Side-chain replacements in an antibody Fv modelled against a WD40 repeat-like protein

The target was a transducin/WD40 repeat-like superfamily protein from Mesangiospermae, possibly a single domain of it.

Target sequence: MTDSSMVIDFGELPFDVDFHPTSPLVAAGIITGDLLLCPYATDSQPQRVLEVHAHDESCRTLRFINDGHAIVTGSPDCSILSTDVETRSAIARLENAHG

Starting Fv, with the heavy and light chains each numbered sequentially: VH: QVQLQQSGADLVRPGASVKLSCTASGFWYNNDRIHWVKQRPEQGLEWIGRIDRFDSPTKYAPKFQDKATLTADTSSNTAYLQLSSLTSEDTAVYYCGRIHLSGSWGQGTTLTVSS VL: DIVMTQSQKLMSTSVGDRVSITCKASQIIDKLIAWYQQKPGQSPKPLIYLVSKRYTGVPDRFTGSGSGTDFTLTINNVQSDDLADYFCLQHKRSPLTFGAGTKLELK

The two are predicted to dock like this:
């Protein structure tokens, strides 16, 4: 395999990105409030952008936590959300996080 | 793929209340929002509000703040729109839908308020 | 509230034509606009999001463009199946607001 690079197209410019610590998975936050989870296979078959509508306003920050089992996102709507990466279900939400 | 199935048409009298339902099939992730929209021929599409089945604060358009109540039942994957103190102005088709990258809409519920 | 204005209420066209439907927002909405198609007796069908991105299953002849406050849905090579009402939606600010719609009919 001689391809030394891969372009991951989120379909929009992300505000933040983070790479899963152990799996070929990258996360991006976009202007719609969505969190996008994009597998990136080294065999060049990046097929499924998985979406989580995390926030009503832009998804500005994100980080994988807990060895990549969860991801935490933040928004100008003053909320912070933690999401289970495997199930894509919300675990916890904090409102008024800027207070 | 999430599909939204809405309750059937309803005919009610002025002054009553009604509760319309929207049931998600497939994976309705607990933070996925369900939006409600009212449609009348002369007034077009009007956003009522949105809810999820986790704990995001429910949001309403100011016009509907005292008319509509949104609730959700996580055990049945169903969102509800309750309309109170019905008048002829509430005669419309009501849609539930998702507004995001992979959005989908229910088939609509026709509500007729008649004396 | 952000007002979405579709100045053309009715447009007459012929099969094979190119049609452009416009939508103007009363304030800047960035890219947070979507387009919907609605046929009589049916729910709105999503066409375009983020100005120009097609939802899955939407034919290539539907394209979206614009920026800031001025947005356009273009239908190339109009088919009889494209005869419908078309609405824009802004989702930058609550309350979410729709344009009044543009009806596309056959000459």
């Amino acid at each position: 395999m001689t391809d030394s690079s891969m372009v991951i197209d989120f379909g929009e410019l992300p505000f933040d990105v983070d790479f899963h610590p152990t799996s070929p998975l990258v996360a991006a936050g976009i202007i719609t409030g969505d969190l996008l989870l994009c597998p990136y296979a080294t065999d060049s078959q990046p097929q499924r952008v998985l979406e989580v509508h995390a926030h009503d306003e832009s998804c500005r920050t994100l980080r994988f936590i807990n060895d990549g089992h969860a991801i935490v996102t933040g928004s100008p709507d003053c909320s912070i959300l933690s999401t289970d990466v495997e199930t894509r279900s919300a675990i916890a939400r904090l409102e008024n996080a800027h207070g | 793929q999430v599909q939204l199935q809405q309750s059937g048409a309803d005919l009610v009298r002025p002054g009553a209340s009604v509760k319309l339902s929207c049931t998600a099939s497939g994976f309705w992730y607990n933070n996925d929002r369900i939006h409600w929209v009212k449609q009348r021929p002369e007034q077009g599409l009007e956003w009522i509000g949105r809810i999820d089945r986790f704990d995001s604060p429910t949001k309403y358009a100011p016009k509907f703040q005292d008319k509509a109540t949104l609730t959700a039942d996580t055990s049945s994957n169903t969102a509800y729109l309750q309309l109170s103190s019905l008048t002829s102005e509430d005669t419309a088709v009501y849609y539930c839908g998702r507004i995001h990258l992979s959005g989908s809409w229910g088939q609509g519920t026709t509500l007729t308020v008649s004396s | 509230d952000i007002v979405m204005t579709q100045s053309q209420k009715l447009m007459s066209t012929s099969v094979g034509d190119r049609v452009s439907i416009t939508c103007k927002a009363s304030q800047i909405i960035d890219k947070l606009i979507a387009w919907y198609q609605q046929k009589p007796g049916q729910s709105p069908k999503p066409l375009i999001y983020l100005v120009s991105k097609r939802y899955t299953g939407v034919p290539d002849r539907f394209t979206g463009s614009g920026s800031g406050t001025d947005f356009t849905l273009t239908i190339n090579n109009v088919q009889s199946d494209d005869l419908a009402d078309y609405f824009c939606l802004q989702h930058k600010r609550s309350p979410l607001t729709f344009g009044a719609g543009t009806k596309l009919e056959l000459k």

All structures and binding changes described here were computed from predicted interfaces, and none was measured.

The first mutant carried heavy W28N/D52F/R53P, at positions where the starting side chains made no steady contact with the target. It was predicted to be advantageous and became the parent, the design on which further mutants were built and judged. Heavy Asn28 hydrogen-bonded to target Ser89, and heavy Phe52 packed against target Leu81 and Arg93, while heavy Pro53 made no lasting contact. Heavy Tyr29 lost its hold on target Arg88. Putting idle positions to work probably helped, although no single replacement could be credited.

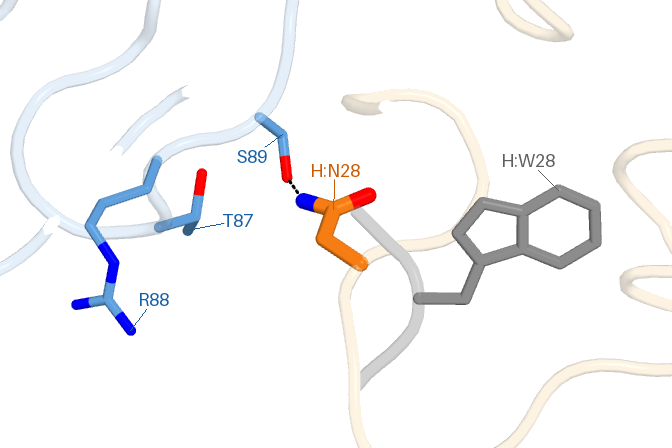
Heavy W28N beside target Thr87, Arg88 and Ser89, with the old side chain gray, the new one orange and target residues blue. In every panel, a dashed line is a polar contact in that particular model; some don't hold up in repeat predictions, and the text doesn't count them.

Heavy R50I/F52T/L101F altered three contacting residues. Heavy Arg50 had formed a salt bridge with target Asp56, heavy Phe52 had covered target Leu81 and Arg93, and heavy Leu101 had rested on target Asp34 and Glu51. The calculation strongly disfavored this mutant and found no reliable binding arrangement. Isoleucine cannot pair with a carboxylate and threonine offers little packing surface, so either loss may have contributed.

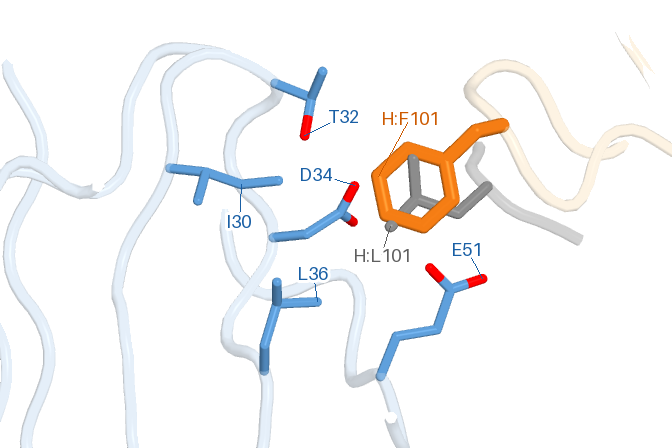
Heavy L101F with target Ile30, Thr32, Asp34, Leu36 and Glu51.

Heavy R50W/F54H replaced the same arginine along with a phenylalanine that lay along target Ala90 to Arg93. By the model, this mutant was far less likely to bind, and it could not be placed with confidence. The likely costs were the salt bridge to target Asp56 and the substitution of a smaller, polar ring on a largely nonpolar patch.

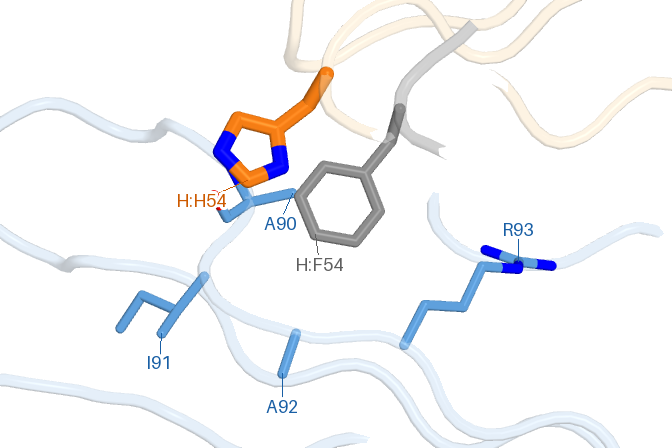
Heavy F54H against target Ala90, Ile91, Ala92 and Arg93.

In heavy CDR3, I99F/H100G changed an isoleucine that only grazed target His53 and a histidine that packed against it. The pair was predicted to be damaging. Neither new residue held a steady contact, and heavy Arg33 exchanged its hydrogen bonds to the backbone of target His53 and Ala54 for other partners. Glycine presumably left a gap that the neighboring phenylalanine did not fill.

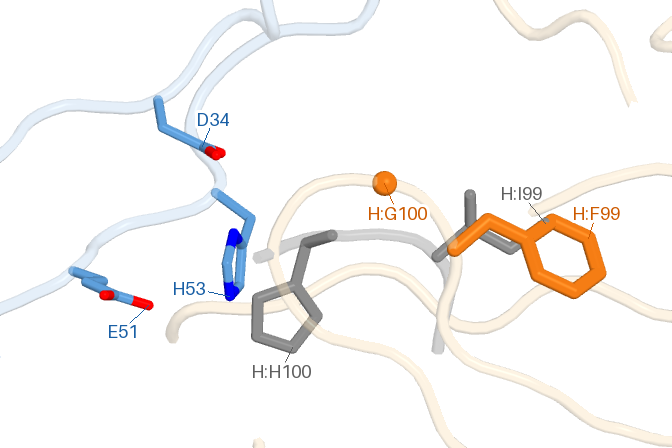
Heavy H100G and I99F near target Asp34, Glu51 and His53.

Light K31R/K92R exchanged two lysines, the first paired with target Glu12 and the second without a steady partner. These replacements were predicted to be tolerated, with no clear gain, and the parent was retained. Light Arg31 preserved the salt bridge and light Arg92 remained unengaged, suggesting that either positive side chain could serve Glu12.

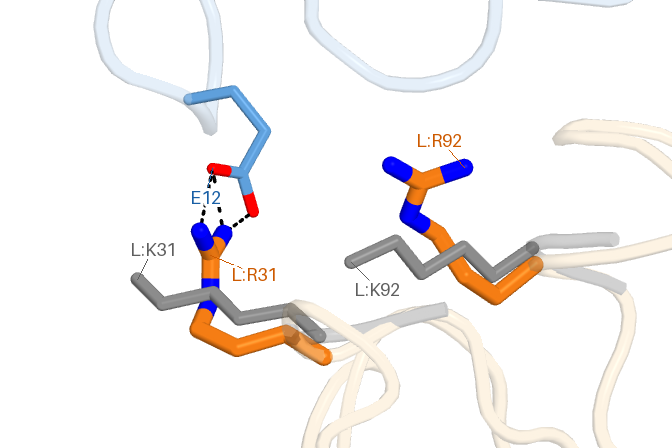
Light K31R and K92R with target Glu12.

Heavy F52P was combined with light D30V, removing the ring on target Leu81 and Arg93 and an aspartate that touched target Ile31. The predicted damage was severe, with no dependable complex. Proline lacks the reach of phenylalanine and restricts the backbone, which may have disturbed heavy CDR2, but the valine's share was unknown.

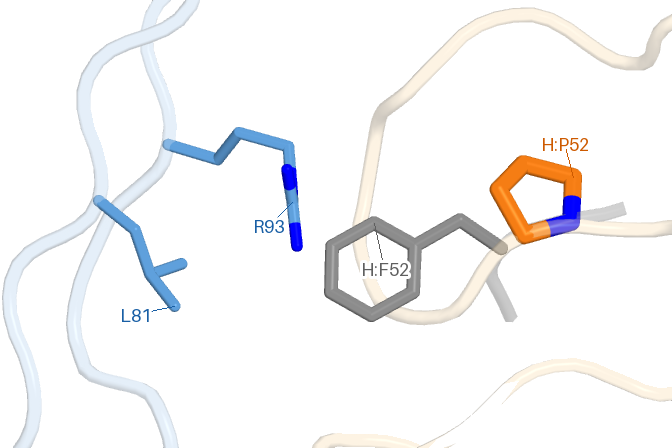
Heavy F52P beside target Leu81 and Arg93.

Heavy F52Y added a hydroxyl to that ring, while light L32I reshaped a leucine lying on target Ile31 and Thr32. Conservative as both were, the mutant was strongly disfavored by the calculation. Heavy Tyr52 hydrogen-bonded to the backbone of target Ala54 and His55 and no longer touched Leu81, while heavy Arg33 lost its own bond to Ala54. Light Ile32 kept only target Ile31. The hydroxyl may have competed with the arginine, though these shifts did not fully explain so large a decline.

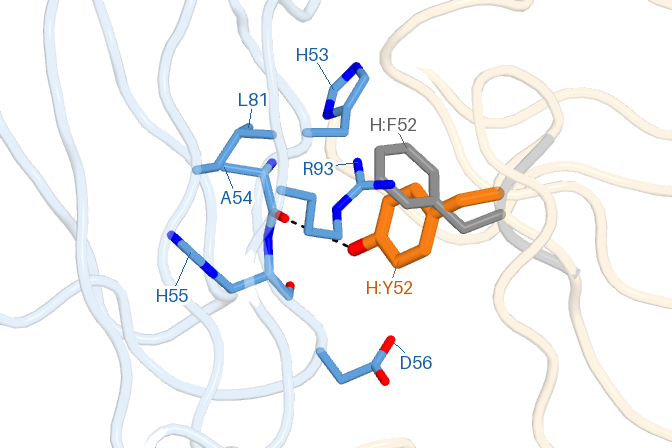
Heavy F52Y with target His53 to Asp56, Leu81 and Arg93.

Heavy N31R/S102D introduced charges at two neutral sites. Heavy Asn31 had hydrogen-bonded to the backbone of target Arg88 and Ala90, and heavy Ser102 to target Glu51. The model rated the mutant less likely to bind. Heavy Arg31 reached the backbone of target Thr87 but lay against target Arg88, while heavy Asp102 sat near Glu51 without the former hydrogen bonds. Like-charge repulsion at both sites was a plausible cause.

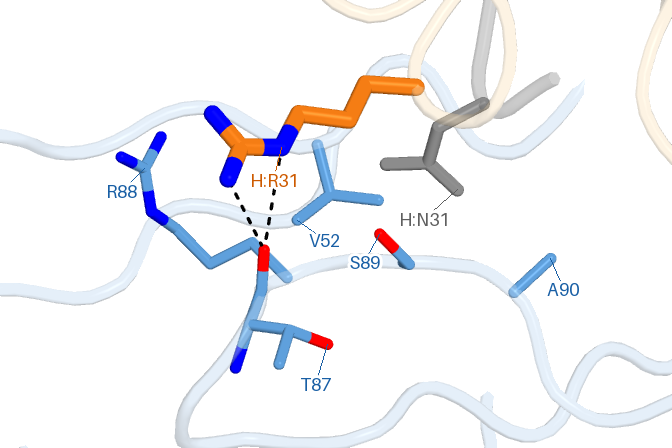
Heavy N31R with target Val52 and Thr87 to Ala90.

Heavy L101P and light L50Q replaced two leucines, one packed on target Asp34 and Glu51 and the other on target Thr32. This combination was predicted to be highly damaging. Light Gln50 kept its contact and added a hydrogen bond to target Glu12, but heavy Pro101 fell out of contact, and heavy Asn28 and Asn31 let go of target Ser89. The new bond apparently could not offset the lost packing and a possibly distorted loop.

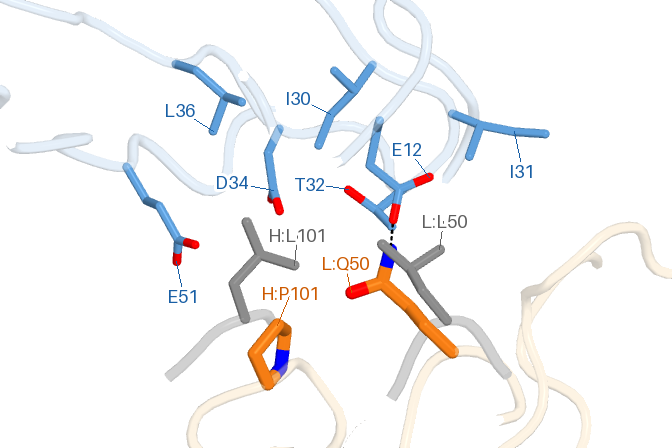
Heavy L101P and light L50Q with target Glu12, Ile30 to Thr32, Asp34, Leu36 and Glu51.

Heavy N31Y/R33Y came together with light L50I, at the leucine on target Thr32. Besides the backbone bonds of heavy Asn31, this put in play those of heavy Arg33 to target His53 and Ala54, and its salt bridge to target Asp56. The calculation weighed heavily against the mutant and gave no trustworthy orientation. Two bulky rings may have been unable to reproduce this polar network.

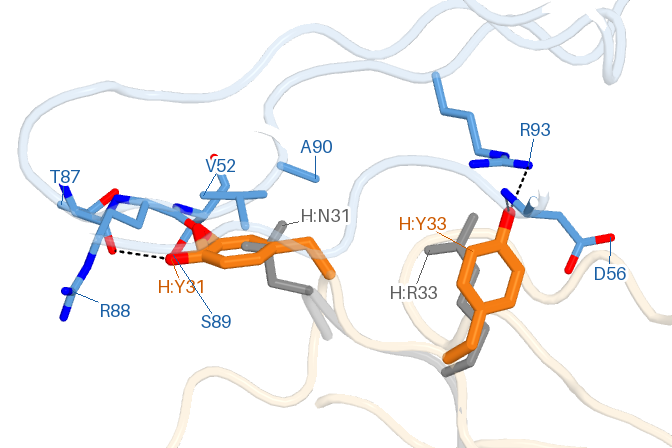
Heavy N31Y and R33Y with target Val52, Asp56, Thr87 to Ala90 and Arg93.

Heavy F54R/D55I changed the ring on target Ala90 to Arg93 and the aspartate paired with Arg93. Binding became much less likely, by the model, and no convincing complex emerged. The mutant had removed an attractive charge near the target arginine and supplied a repulsive one, which probably compounded the loss of aromatic packing.

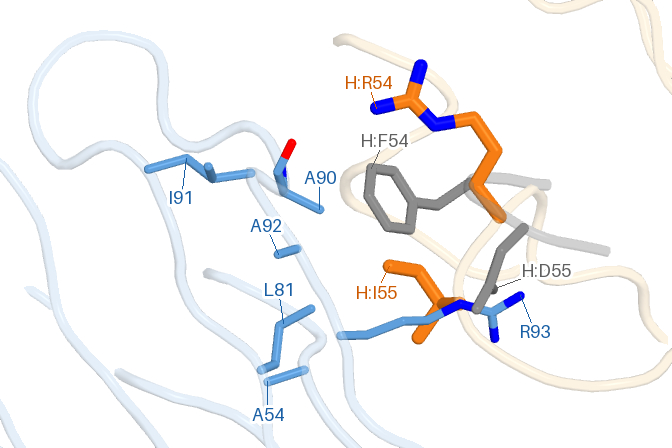
Heavy F54R and D55I with target Ala54, Leu81 and Ala90 to Arg93.

Heavy R33Y/R50Y/S102E replaced both arginines paired with target Asp56, as well as the serine bonded to target Glu51. These changes were predicted to be very damaging and left the binding arrangement uncertain. Tyrosines could not neutralize Asp56, and the added glutamate would likely have been repelled by Glu51.

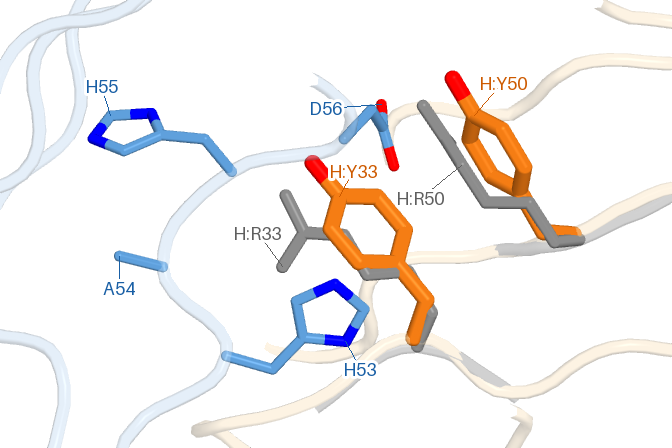
Heavy R33Y and R50Y, laid onto the parent's pose, with target His53 to Asp56.

Heavy F52Q/L101A with light L50Q affected the packing on target Leu81 and Arg93, on Asp34 and Glu51, and on Thr32, respectively. The mutant was sharply disfavored, and the model settled on no credible placement. Giving up three hydrophobic side chains at once probably removed too much buried surface.

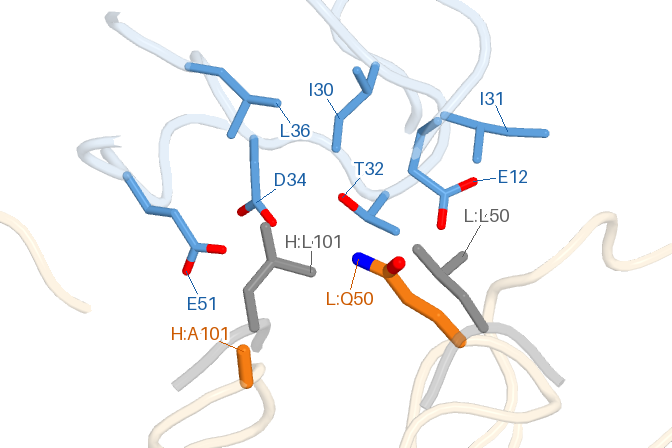
Light L50Q and heavy L101A with target Glu12, Ile30 to Thr32, Asp34, Leu36 and Glu51.

Heavy H100K and light S94Y replaced the histidine on target His53 and a serine with no steady contact. The calculation favored this mutant, which became the parent. Heavy Lys100 hydrogen-bonded to the backbone of target Thr32, His55 and Asp56, and light Tyr94 both packed on and hydrogen-bonded to Asp56. Heavy Ser102 switched its side-chain bond from target Glu51 to His53. The longer side chains seemed to bring donors within reach of oxygen atoms in these target loops, though their separate contributions were unresolved.

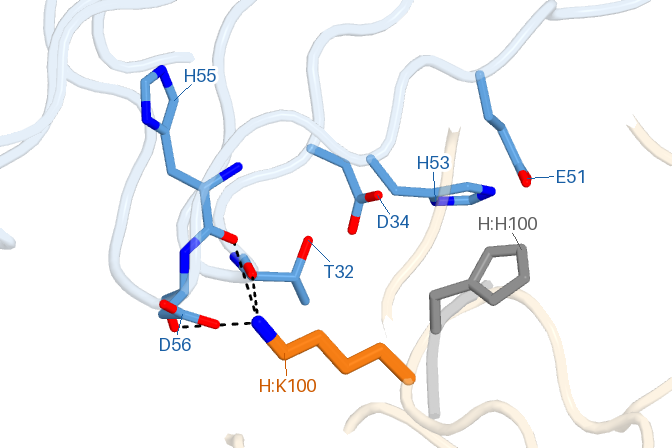
Heavy H100K with target Thr32, Asp34, Glu51, His53, His55 and Asp56.

Heavy R33Y/P57I with light D30E changed the arginine bridging to target Asp56, a proline on target Arg93 and the aspartate on target Ile31. This mutant was less likely to bind than its parent, by the model. Heavy Tyr33 kept a backbone bond to target Ala54 and gained a bond to Arg93, but the salt bridge disappeared. Heavy Ile57 packed on target Glu95, and light Glu30 stayed on Ile31. The missing charge was the likeliest cost. Because a complex was still modelled, R33Y alone probably did not explain the earlier losses of a stable pose.

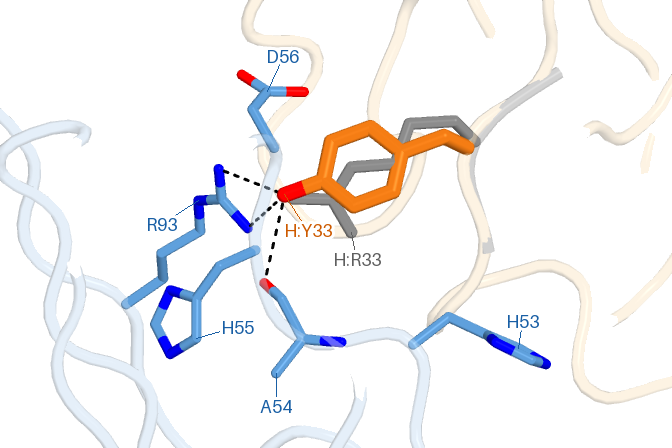
Heavy R33Y with target His53 to Asp56 and Arg93.

Heavy Y29F/P57D changed a tyrosine that no longer contacted the target and the proline resting on target Arg93. It was predicted to be advantageous and was carried forward as the parent. Heavy Phe29 remained unengaged, whereas heavy Asp57 kept the packing and added a salt bridge to Arg93. The aspartate also lay near target Glu95, but heavy Lys59 now paired with that glutamate, perhaps easing the repulsion. The contacts pointed to position 57, although it was not changed alone.

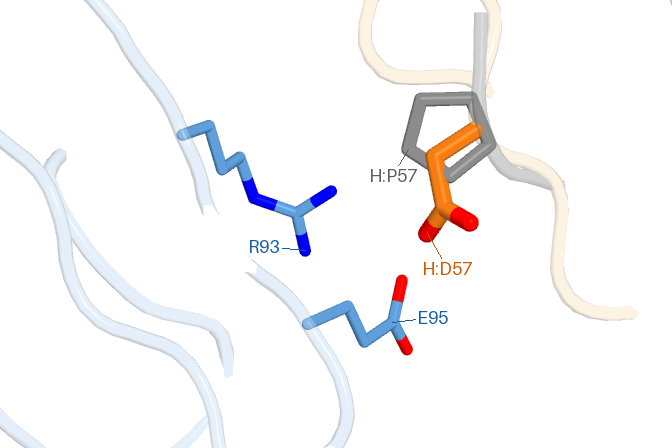
Heavy P57D with target Arg93 and Glu95.

Heavy F54I/D55S/L101D replaced the ring on target Ala90 to Arg93, an aspartate paired with Arg93, and the leucine on target Asp34 and Glu51. The model made binding far less likely, and the parent stood. Heavy Ile54 lost target Ala92, and heavy Ser55 traded the salt bridge for a hydrogen bond to target Glu95. Heavy Asp101 bonded to target His53 but sat close to the carboxylates of Asp34 and Glu51. Repulsion there probably added to the losses around Arg93.

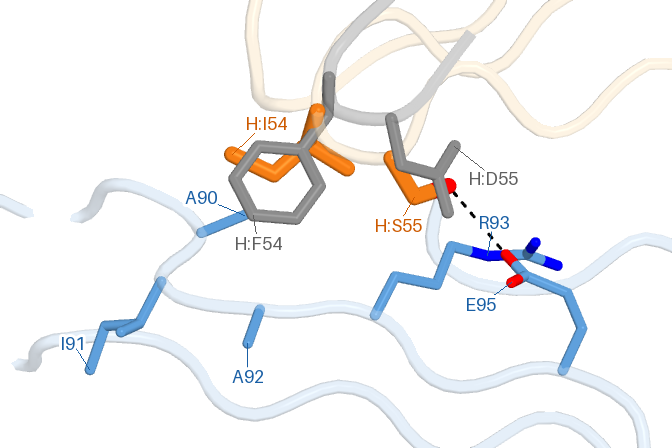
Heavy F54I and D55S with target Ala90 to Arg93 and Glu95.

The best design overall thus carried heavy W28N/Y29F/D52F/R53P/P57D/H100K and light S94Y. It was predicted to be far more likely to bind than the starting Fv, and its interface was modelled with confidence.

Its sequences were: VH: QVQLQQSGADLVRPGASVKLSCTASGFNFNNDRIHWVKQRPEQGLEWIGRIFPFDSDTKYAPKFQDKATLTADTSSNTAYLQLSSLTSEDTAVYYCGRIKLSGSWGQGTTLTVSS VL: DIVMTQSQKLMSTSVGDRVSITCKASQIIDKLIAWYQQKPGQSPKPLIYLVSKRYTGVPDRFTGSGSGTDFTLTINNVQSDDLADYFCLQHKRYPLTFGAGTKLELK

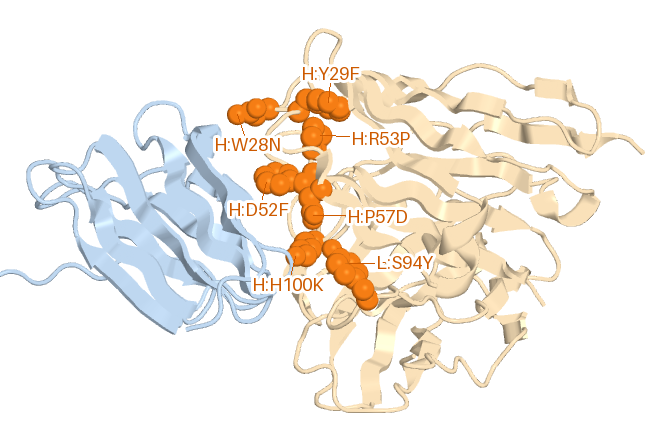
The whole final complex, with the target pale blue, the binder pale orange and side chains that differ from the start as orange spheres.

The predictions favored a binder that met each charged patch with its complement. Target Asp56 and the nearby backbone suited arginines at heavy 33 and 50, with lysine at heavy 100 and tyrosine at light 94 as further donors. Target Arg93 suited aspartates at heavy 55 and 57, Glu95 a lysine at heavy 59, and Glu12 positive side chains at light 31 and 53. Packing was best supplied by phenylalanines at heavy 52 and 54 against target Ala90 to Arg93, and by leucines at heavy 101 and light 32 and 50. Small neutral hydrogen-bonding residues fitted heavy 28, 31 and 102.

The calculation disfavored mutants that stripped the arginines from target Asp56, placed acids beside target Asp34 and Glu51, or brought arginine up to target Arg88 or the ring position beside Arg93. Replacing the packing phenylalanines and leucines also fared poorly, even when new hydrogen bonds appeared. Since every mutant carried several replacements, these preferences were inferences from combinations.